# Mutating a minibinder against an Anaerolineae nucleotidyltransferase

Target, a nucleotidyltransferase from Anaerolineae: MYRCRGAGRFSARQRQGQINRQPEKRIEIELKMANAKQTNLDLSLLEKALTSLSQLYQRVSDPRFMAGQDDVIRWGLQAGLIQNLEFTYEICWKTIKRWLEINATSQMMDGLTRRELFRMAAENHLIISVEDWMVFHDLRNQTSHRYDQELAADAQVLIGDFILAAQNLLTYLKAHND

Starting binder: SSSLEDLKQLLNDLSDNRDAWKYLQEEDDGGDPDNPDFQETMEERIEQVEEFMEKVEKAIEKLEEKES

Folding the sequences together gives this model.
Amino acid sequence: MYRCRGAGRFSARQRQGQINRQPEKRIEIELKMANAKQTNLDLSLLEKALTSLSQLYQRVSDPRFMAGQDDVIRWGLQAGLIQNLEFTYEICWKTIKRWLEINATSQMMDGLTRRELFRMAAENHLIISVEDWMVFHDLRNQTSHRYDQELAADAQVLIGDFILAAQNLLTYLKAHND
Amino acid sequence: SSSLEDLKQLLNDLSDNRDAWKYLQEEDDGGDPDNPDFQETMEERIEQVEEFMEKVEKAIEKLEEKES
């Protein structure tokens, strides 16, 4: 029965859009409700990044489209894809870390290795396979050093696998962010 | 050869990449043990994307001059 809403039931009589400066008792209640409401993540950055990555991936993965482009533009498209992979991966693990900080209150999150972070994420059902996400971590590292080379077929498959895994992560986060 | 529409879309994609890197650069707290050089990496990525944007802008200008 007691929920974060109890004290927030202030009558509409006093104000819309005004912060109510009631006694210290109300301030304490608002601070407790703010702490309980830290589970709402802003997922818009991850969603925008994944949408862009998916669109770039479709173009770069189309041999007919790429064959029609001048060399400079083909390299720009490939570099754009690799850069988008890099920052989308960074957004994924940082979003996972933030979710765990909000919802896994008994553990310190600072200074974790990526494998430790992904183990906790799997324990909390955010991801399915720690080893898959370590492969994506290695993929990011490999592509970051080689963006000026043609993308190998193995790397293209792994980028596709990453997109699917990150989309699943986003879907799970949206379902548990209400 | 590349079409004007494709070049403009690429320029927009590269601009979005640059903005994403700048956002991450401002948000980075430096506490990632698996990527201790990330600040320097982001600086390099911003420079790279800006360089590509310049090349795409020049290609756009050339095509627009031909069409006028």
């Amino acid at each position: 029965m007691y929920r974060c809403r109890g004290a927030g039931r202030f009558s509409a009589r006093q104000r819309q859009g005004q912060i109510n400066r009631q006694p210290e008792k109300r301030i304490e209640i608002e601070l407790k409700m703010a702490n309980a409401k830290q589970t709402n993540l802003d997922l818009s950055l991850l969603e925008k990044a994944l949408t862009s990555l998916s669109q770039l991936y479709q173009r770069v993965s189309d041999p007919r489209f790429m064959a029609g482009q001048d060399d400079v533009i083909r390299w720009g498209l490939q570099a754009g894809l690799i850069q988008n992979l890099e920052f989308t991966y960074e957004i994924c693990w940082k979003t996972i870390k933030r979710w765990l900080e909000i919802n896994a209150t008994s553990q310190m999150m600072d200074g974790l290795t990526r494998r430790e972070l992904f183990r906790m994420a799997a324990e909390n059902h955010l991801i399915i396979s720690v080893e898959d996400w370590m492969v994506f971590h290695d993929l990011r590292n490999q592509t970051s050093h080689r963006y000026d080379q043609e993308l190998a077929a193995d790397a293209q498959v792994l980028i596709g696998d990453f997109i699917l895994a990150a989309q699943n992560l986003l879907t799970y986060l949206k379902a548990h962010n209400d | 050869s590349s079409s004007l529409e494709d070049l403009k879309q690429l320029l927009n994609d590269l601009s979005d990449n640059r903005d994403a890197w700048k956002y991450l650069q401002e948000e980075d707290d430096g506490g990632d043990p698996d990527n201790p050089d990330f600040q320097e990496t982001m600086e390099e990525r911003i420079e790279q994307v800006e360089e590509f944007m310049e090349k795409v802008e020049k290609a756009i200008e050339k095509l627009e001059e031909k069409e006028s």

All structures and outcomes here are computed, so every change in binding is a prediction rather than a measurement.

## The central contacts and the binder's loop

Problem: How does D16E+N17D+F38M compare with the starting binder, our current lead?

Solution: Predicted binding is reduced. On binder helix 1, E16 gains a salt bridge to target K48, but D17 loses the hydrogen bond N17 makes to the target's G80 backbone. On helix 2, M38 still packs against target E90 and adds R140. The new salt bridge apparently cannot offset the other changes.

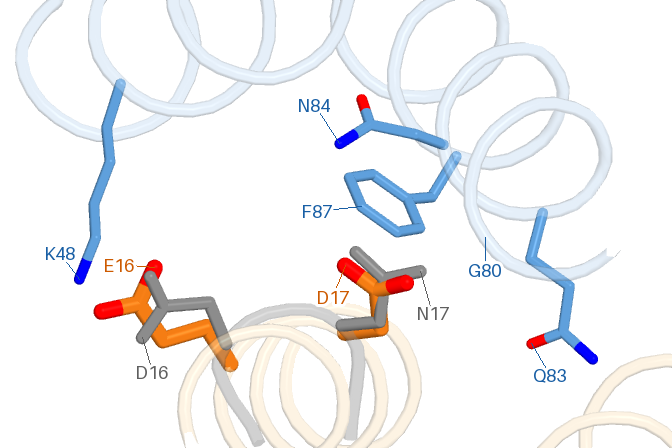
N17D and D16E near target K48, G80 and F87, with old side chains gray, new ones orange and target residues blue. Each close-up shows one of several predicted models, with close polar atoms joined by dashes; the text counts only contacts that most of the models share.

Problem: What happens with N17S+D32W+K55F?

Solution: Predicted binding is greatly reduced, and the mutant cannot be placed reliably on the target. In the lead, N17 bonds to target G80, loop residue D32 pairs with target R114, and K55 on helix 2 rests against target V72. Tryptophan cannot make that salt bridge, but any of these mutations could be responsible.

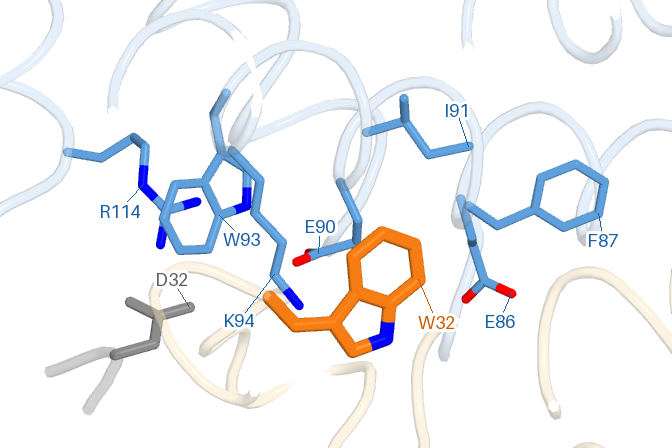
D32W near target E90, W93 and R114, with the mutant laid onto the lead's pose.

Problem: How does S2A+W21A+R45D fare?

Solution: This mutant is predicted to bind worse. Near the binder's N-terminus, A2 loses hydrogen bonds to target Q69 and D70. A21 on helix 1 keeps target F87 but gives up Q83 and E86. On helix 2, R45 forms a salt bridge with target E86, whereas D45 puts a negative charge beside it, which is probably unfavorable.

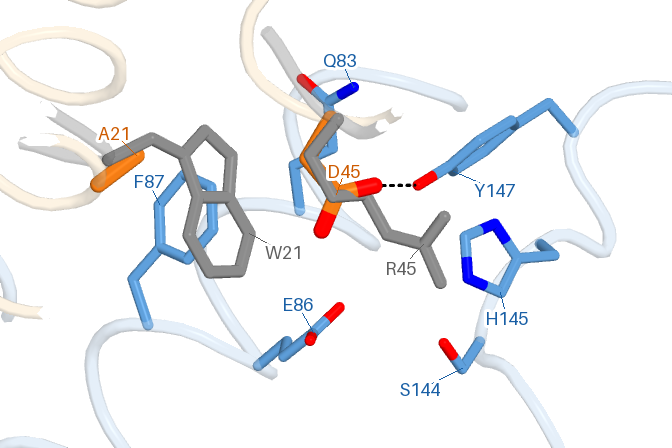
R45D and W21A with target Q83, E86, F87 and Y147.

Problem: What is the effect of N17R+D29A+K55R?

Solution: The predicted effect is strongly negative. R17 hydrogen-bonds to target N84 instead of G80, R55 moves from target V72 to W75, and loop position 29 has no lasting contact either way. The binder shifts, losing its D13 salt bridge to target R59 and its W21 hydrogen bond to target Q83. The long arginines may not fit the original arrangement.

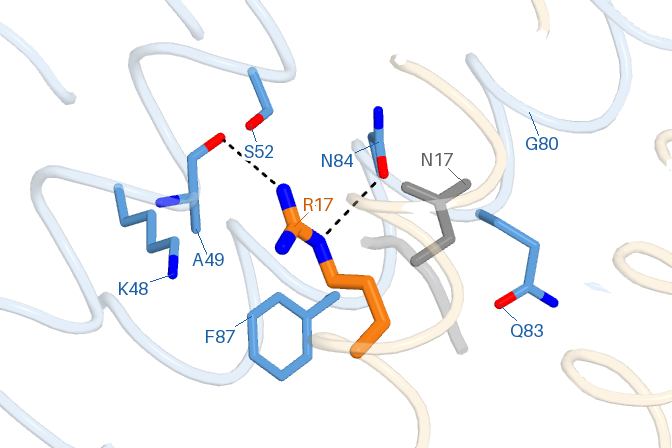
N17R among target G80, Q83, N84 and F87.

## Helix 1 and its surroundings

Problem: How does L7M+L10Y compare with the current lead?

Solution: Predicted binding is reduced. M7 packs against target I73, as leucine does. Y10 trades its own I73 contact for packing and backbone hydrogen bonds at target G76 and L77, while binder S2 loses its bond to target Q69. This largely nonpolar patch may prefer something smaller than tyrosine.

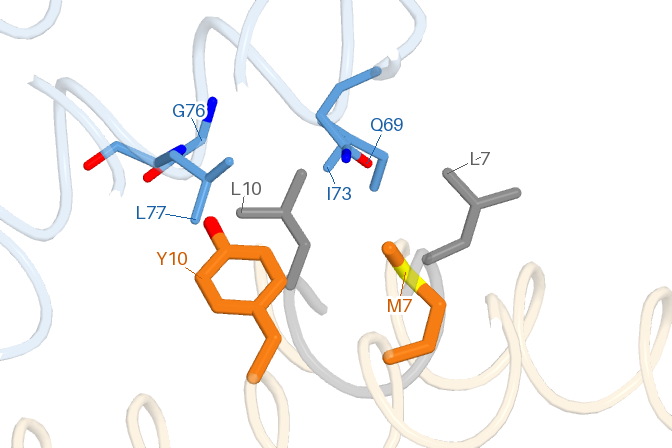
L10Y and L7M beside target I73, G76 and L77.

Problem: What does N12G+D13F+D16N do?

Solution: Predicted binding is improved, and this mutant becomes the current lead. D13 touches target L56 and forms a salt bridge with R59; F13 instead lies across target Q55, L56 and L77. Binder Q9 now hydrogen-bonds to target R59. N16 makes only glancing contacts, and position 12 has no persistent ones. Covering the leucines with a nonpolar ring is a plausible source of the gain, though no mutant isolates it.

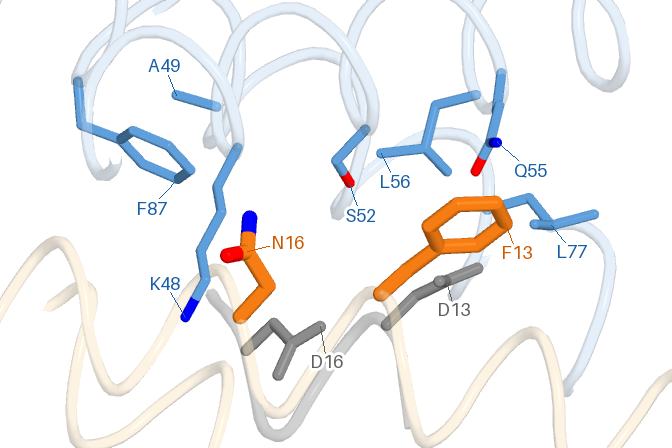
D13F and D16N with target K48, S52, Q55, L56 and L77.

Problem: Where does W21A+D34E+F38L stand against the new lead?

Solution: Predicted binding is essentially unchanged, so the lead stays. A21 again loses target Q83 and E86, and L38 only grazes target E90 and K94. In the loop, E34 keeps aspartate's contacts with target R114, packs against T113 and hydrogen-bonds to H137. These gains may balance the lost aromatic packing.

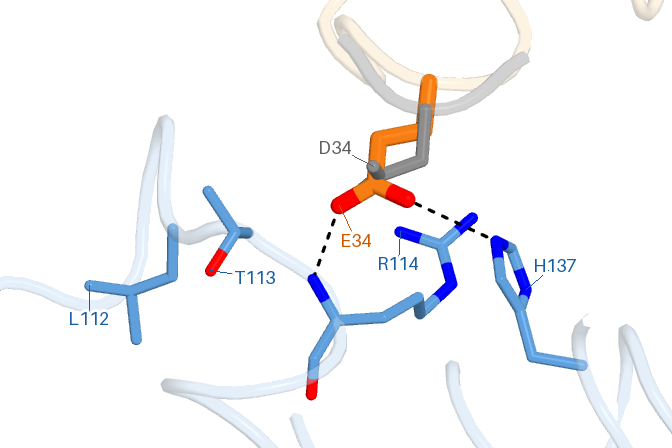
D34E near target T113, R114 and H137.

Problem: What follows from N17D+V49L?

Solution: The predicted effect is neutral, and neither mutation is kept. D17 loses the hydrogen bond to target G80 but packs against G80 and F87. On helix 2, L49 packs against target Q83, which valine scarcely reaches. Either the bond is dispensable or the added packing compensates.

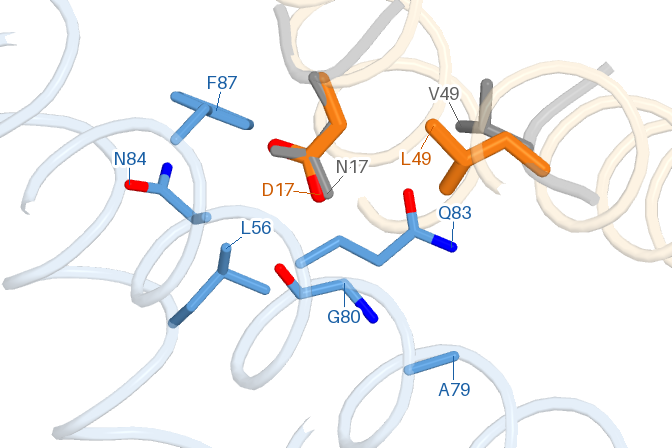
N17D and V49L around target G80, Q83 and F87.

Problem: How does Q9E+L10V fare?

Solution: It is predicted to bind about as well as the lead, which stays. E9 turns a hydrogen bond with target R59 into a salt bridge. The shorter V10 keeps target I73 and L77 but loses G76. An exposed salt bridge may add little over a hydrogen bond, or the mutations may cancel.

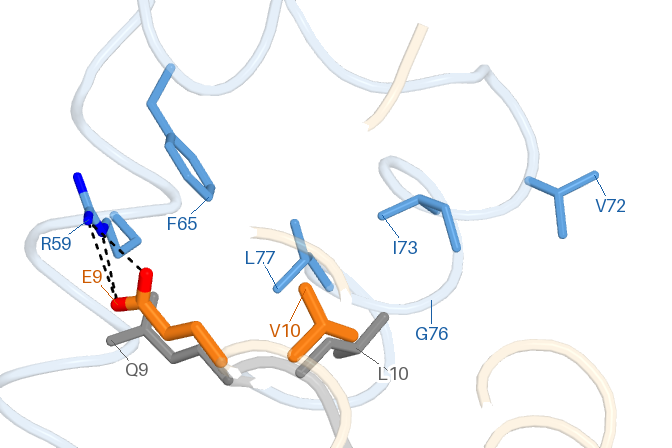
L10V and Q9E with target R59, I73, G76 and L77.

## The edges of the interface

Problem: What is the effect of D6E+G31S?

Solution: The predicted effect is positive, making this the current lead. E6, early in helix 1, keeps aspartate's packing against target F65 but loses its hydrogen bond to Q69. In the loop, S31 brushes target D110 and G111, where glycine has no stable contact. Binder F13 also gains target R59. Glutamate generally suits helices better than aspartate, but the contacts do not clearly explain the gain.

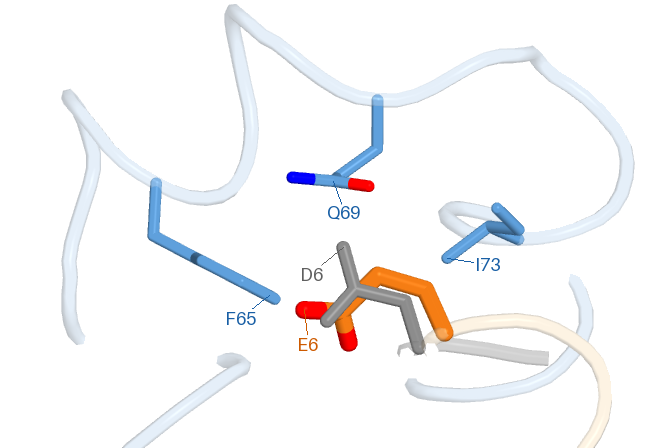
D6E beside target F65, Q69 and I73.

Problem: How does S2A+V49I compare with this lead?

Solution: It is predicted to bind much worse. A2 packs against target I73, whereas S2 has no lasting contact in this lead, and I49 packs more fully than valine against target Q83. These added contacts do not explain the drop. Serine often stabilizes the start of a helix, so the cost might lie within the binder.

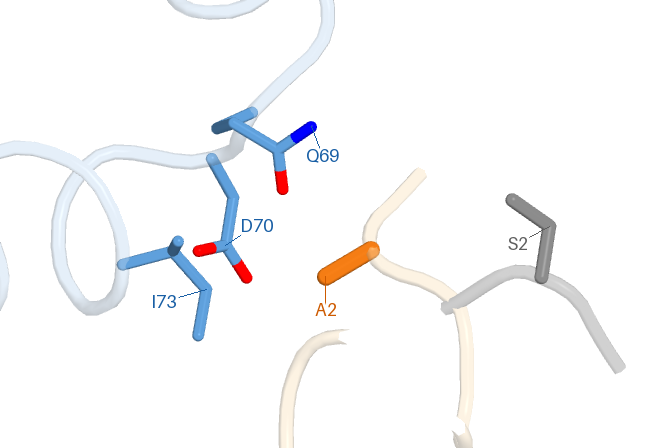
S2A near target Q69, D70 and I73, with the lead laid onto the mutant's pose.

## The facing sides of both helices

Problem: What happens with F13V+F38R?

Solution: Predicted binding is sharply reduced. F13 covers target Q55, L56, R59 and L77, but V13 reaches only L56. F38 packs against target E90, while R38 makes no lasting contact despite its complementary charge. Lost packing at either site, or both, probably accounts for the drop.

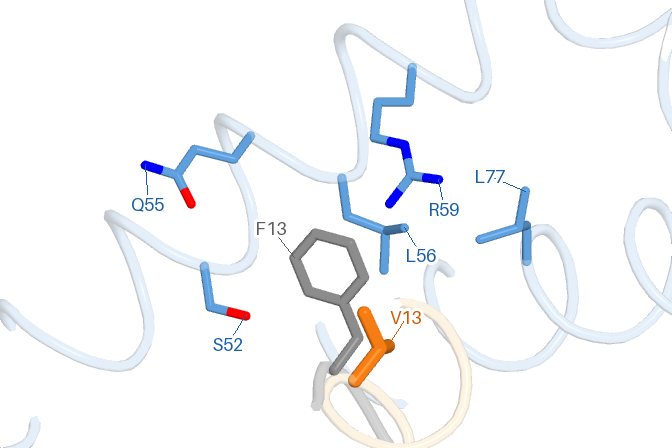
F13V with target Q55, L56, R59 and L77.

Problem: What does F38L+R45D+K62E do?

Solution: The predicted effect is negative. L38 keeps target E90, and position 62 on helix 2 stays clear of the target. D45 retains hydrogen bonds to target Q83 and Y147 but loses arginine's packing and its bond to S144. Replacing the salt bridge to target E86 with like charges is again a likely cost.

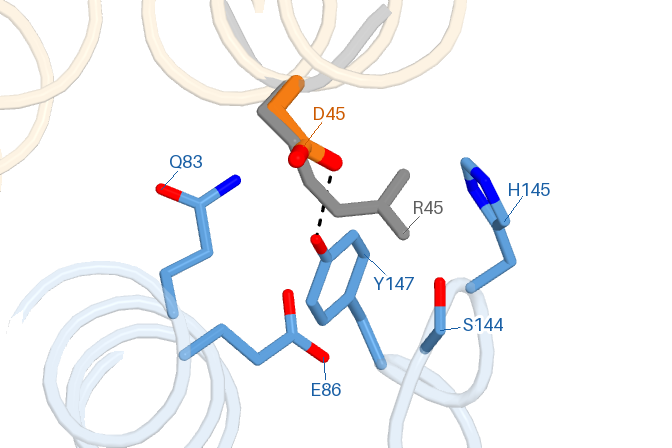
R45D near target Q83, E86, S144 and Y147.

Problem: How does A20M+R45M+F52I fare?

Solution: Predicted binding is about unchanged, and the lead stays. M45 keeps target Q83 but loses E86, S144 and Y147. On helix 2, I52 only skims target G76 and A79, where F52 packs against both and W75. On helix 1, M20 adds target L45, K48 and A49 to alanine's F87 contact, which may compensate. Unlike aspartate, methionine at 45 also avoids repelling target E86.

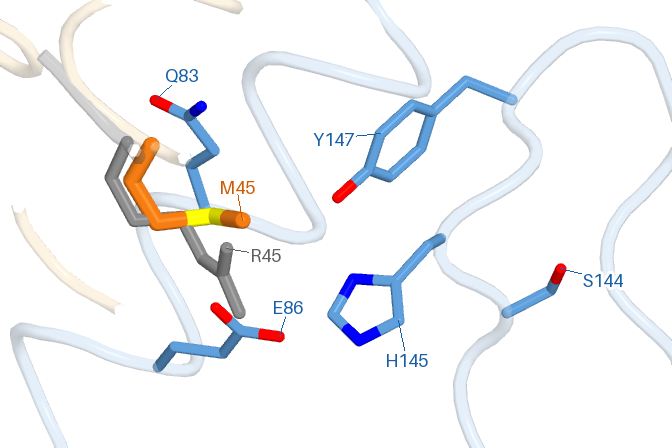
R45M with target Q83, E86, S144 and Y147.

Problem: What follows from F13S+F38N?

Solution: The mutant is predicted to bind worse. The binder shifts: S13 leaves the patch around target L56 to hydrogen-bond with N84, and N38 leaves target E90 to bond with S144. Binder L10 also loses target G76 and L77. Small polar groups seem poor substitutes for this pair of rings.

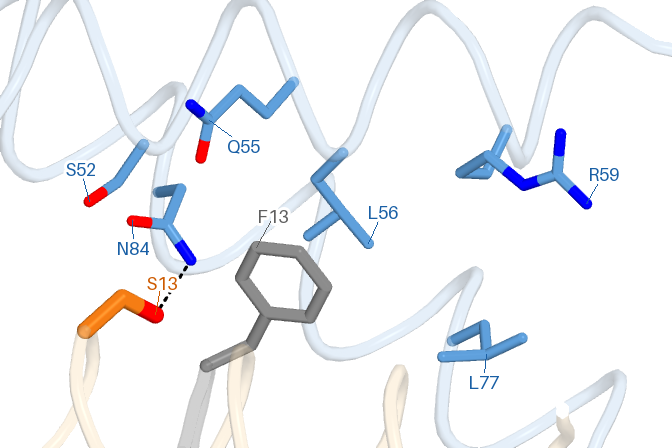
F13S with target Q55, L56, R59, L77 and N84.

Problem: What is the effect of L14K+F38L?

Solution: Predicted binding is reduced. L14 on helix 1 lightly touches target G76 and G80, while K14 packs against G76 and hydrogen-bonds to its backbone. L38 keeps target E90, but binder D34 loses its salt bridge to target R114. Lysine may be costly beside these glycines, which offer no opposite charge, though F38L could contribute.

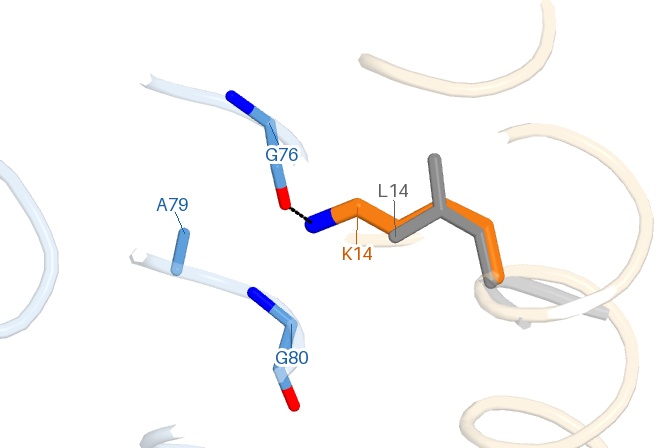
L14K beside target G76, A79 and G80.

Problem: How does F13W+W21A+F38L compare with the current lead?

Solution: The predicted effect is negative. W13 keeps phenylalanine's contacts, adds target S52 and hydrogen-bonds to Q55. However, A21 loses target Q83 and E86, L38 hardly reaches target E90, and binder Q9 loses its bond to target R59. W21A+F38L is tolerated alongside D34E in an earlier lead, so the loss may reflect either the absence of E34 or tryptophan's bulk.

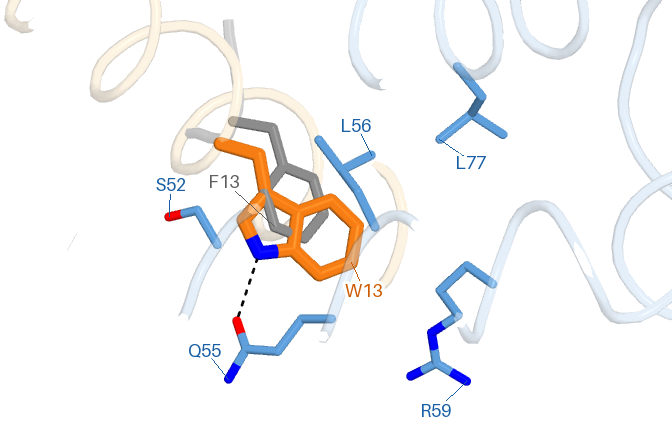
F13W with target S52, Q55, L56, R59 and L77.

## The whole interface

The best design carries D6E+N12G+D13F+D16N+G31S. It is predicted to bind much better than the starting binder, and its interface is modelled with confidence.

Final binder: SSSLEELKQLLGFLSNNRDAWKYLQEEDDGSDPDNPDFQETMEERIEQVEEFMEKVEKAIEKLEEKES

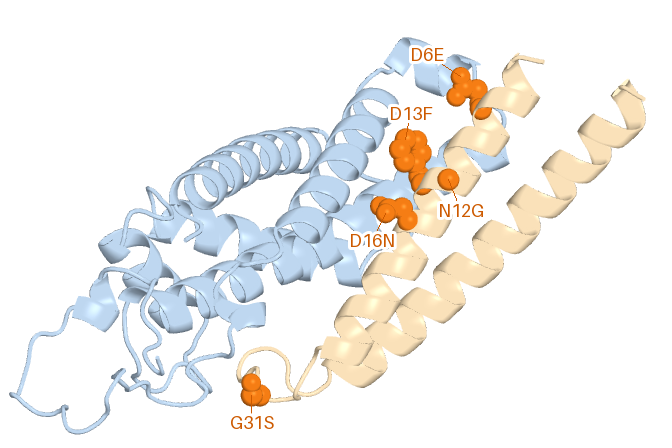
The final complex, with the target pale blue, the binder pale orange and side chains that differ from the start as orange spheres.

Every mutant combines mutations, so preferences at single positions are inferences.

On binder helix 1, the predictions favor phenylalanine at 13 over target Q55, L56, R59 and L77, with aliphatic residues at 7 and 10 against target I73, G76 and L77. The best design also has E6 against target F65 and a polar residue at 9 bonding to target R59. N17, A20, W21 and L24 surround target F87, with N17 bonding to target G80 and W21 to Q83, although some substitutions here are tolerated in combination.

On helix 2, they favor retaining F38 against target E90, R45 against target Q83, E86 and Y147, and F52 over target W75, G76 and A79. Methionine at 45 and isoleucine at 52 are tolerated together with A20M. In the loop, the acidic D28, D32 and D34 complement target K94 and R114, though these salt bridges are not tested alone.

The predictions argue against aspartate at 45 and against pairing a small residue at 13 with a polar one at 38. More tentatively, they disfavor alanine at 2, tyrosine at 10, lysine at 14, and serine or arginine at 17. Overall, they favor nonpolar cover on the target's helices with complementary charges nearby, and a new hydrogen bond or salt bridge does not guarantee better predicted binding.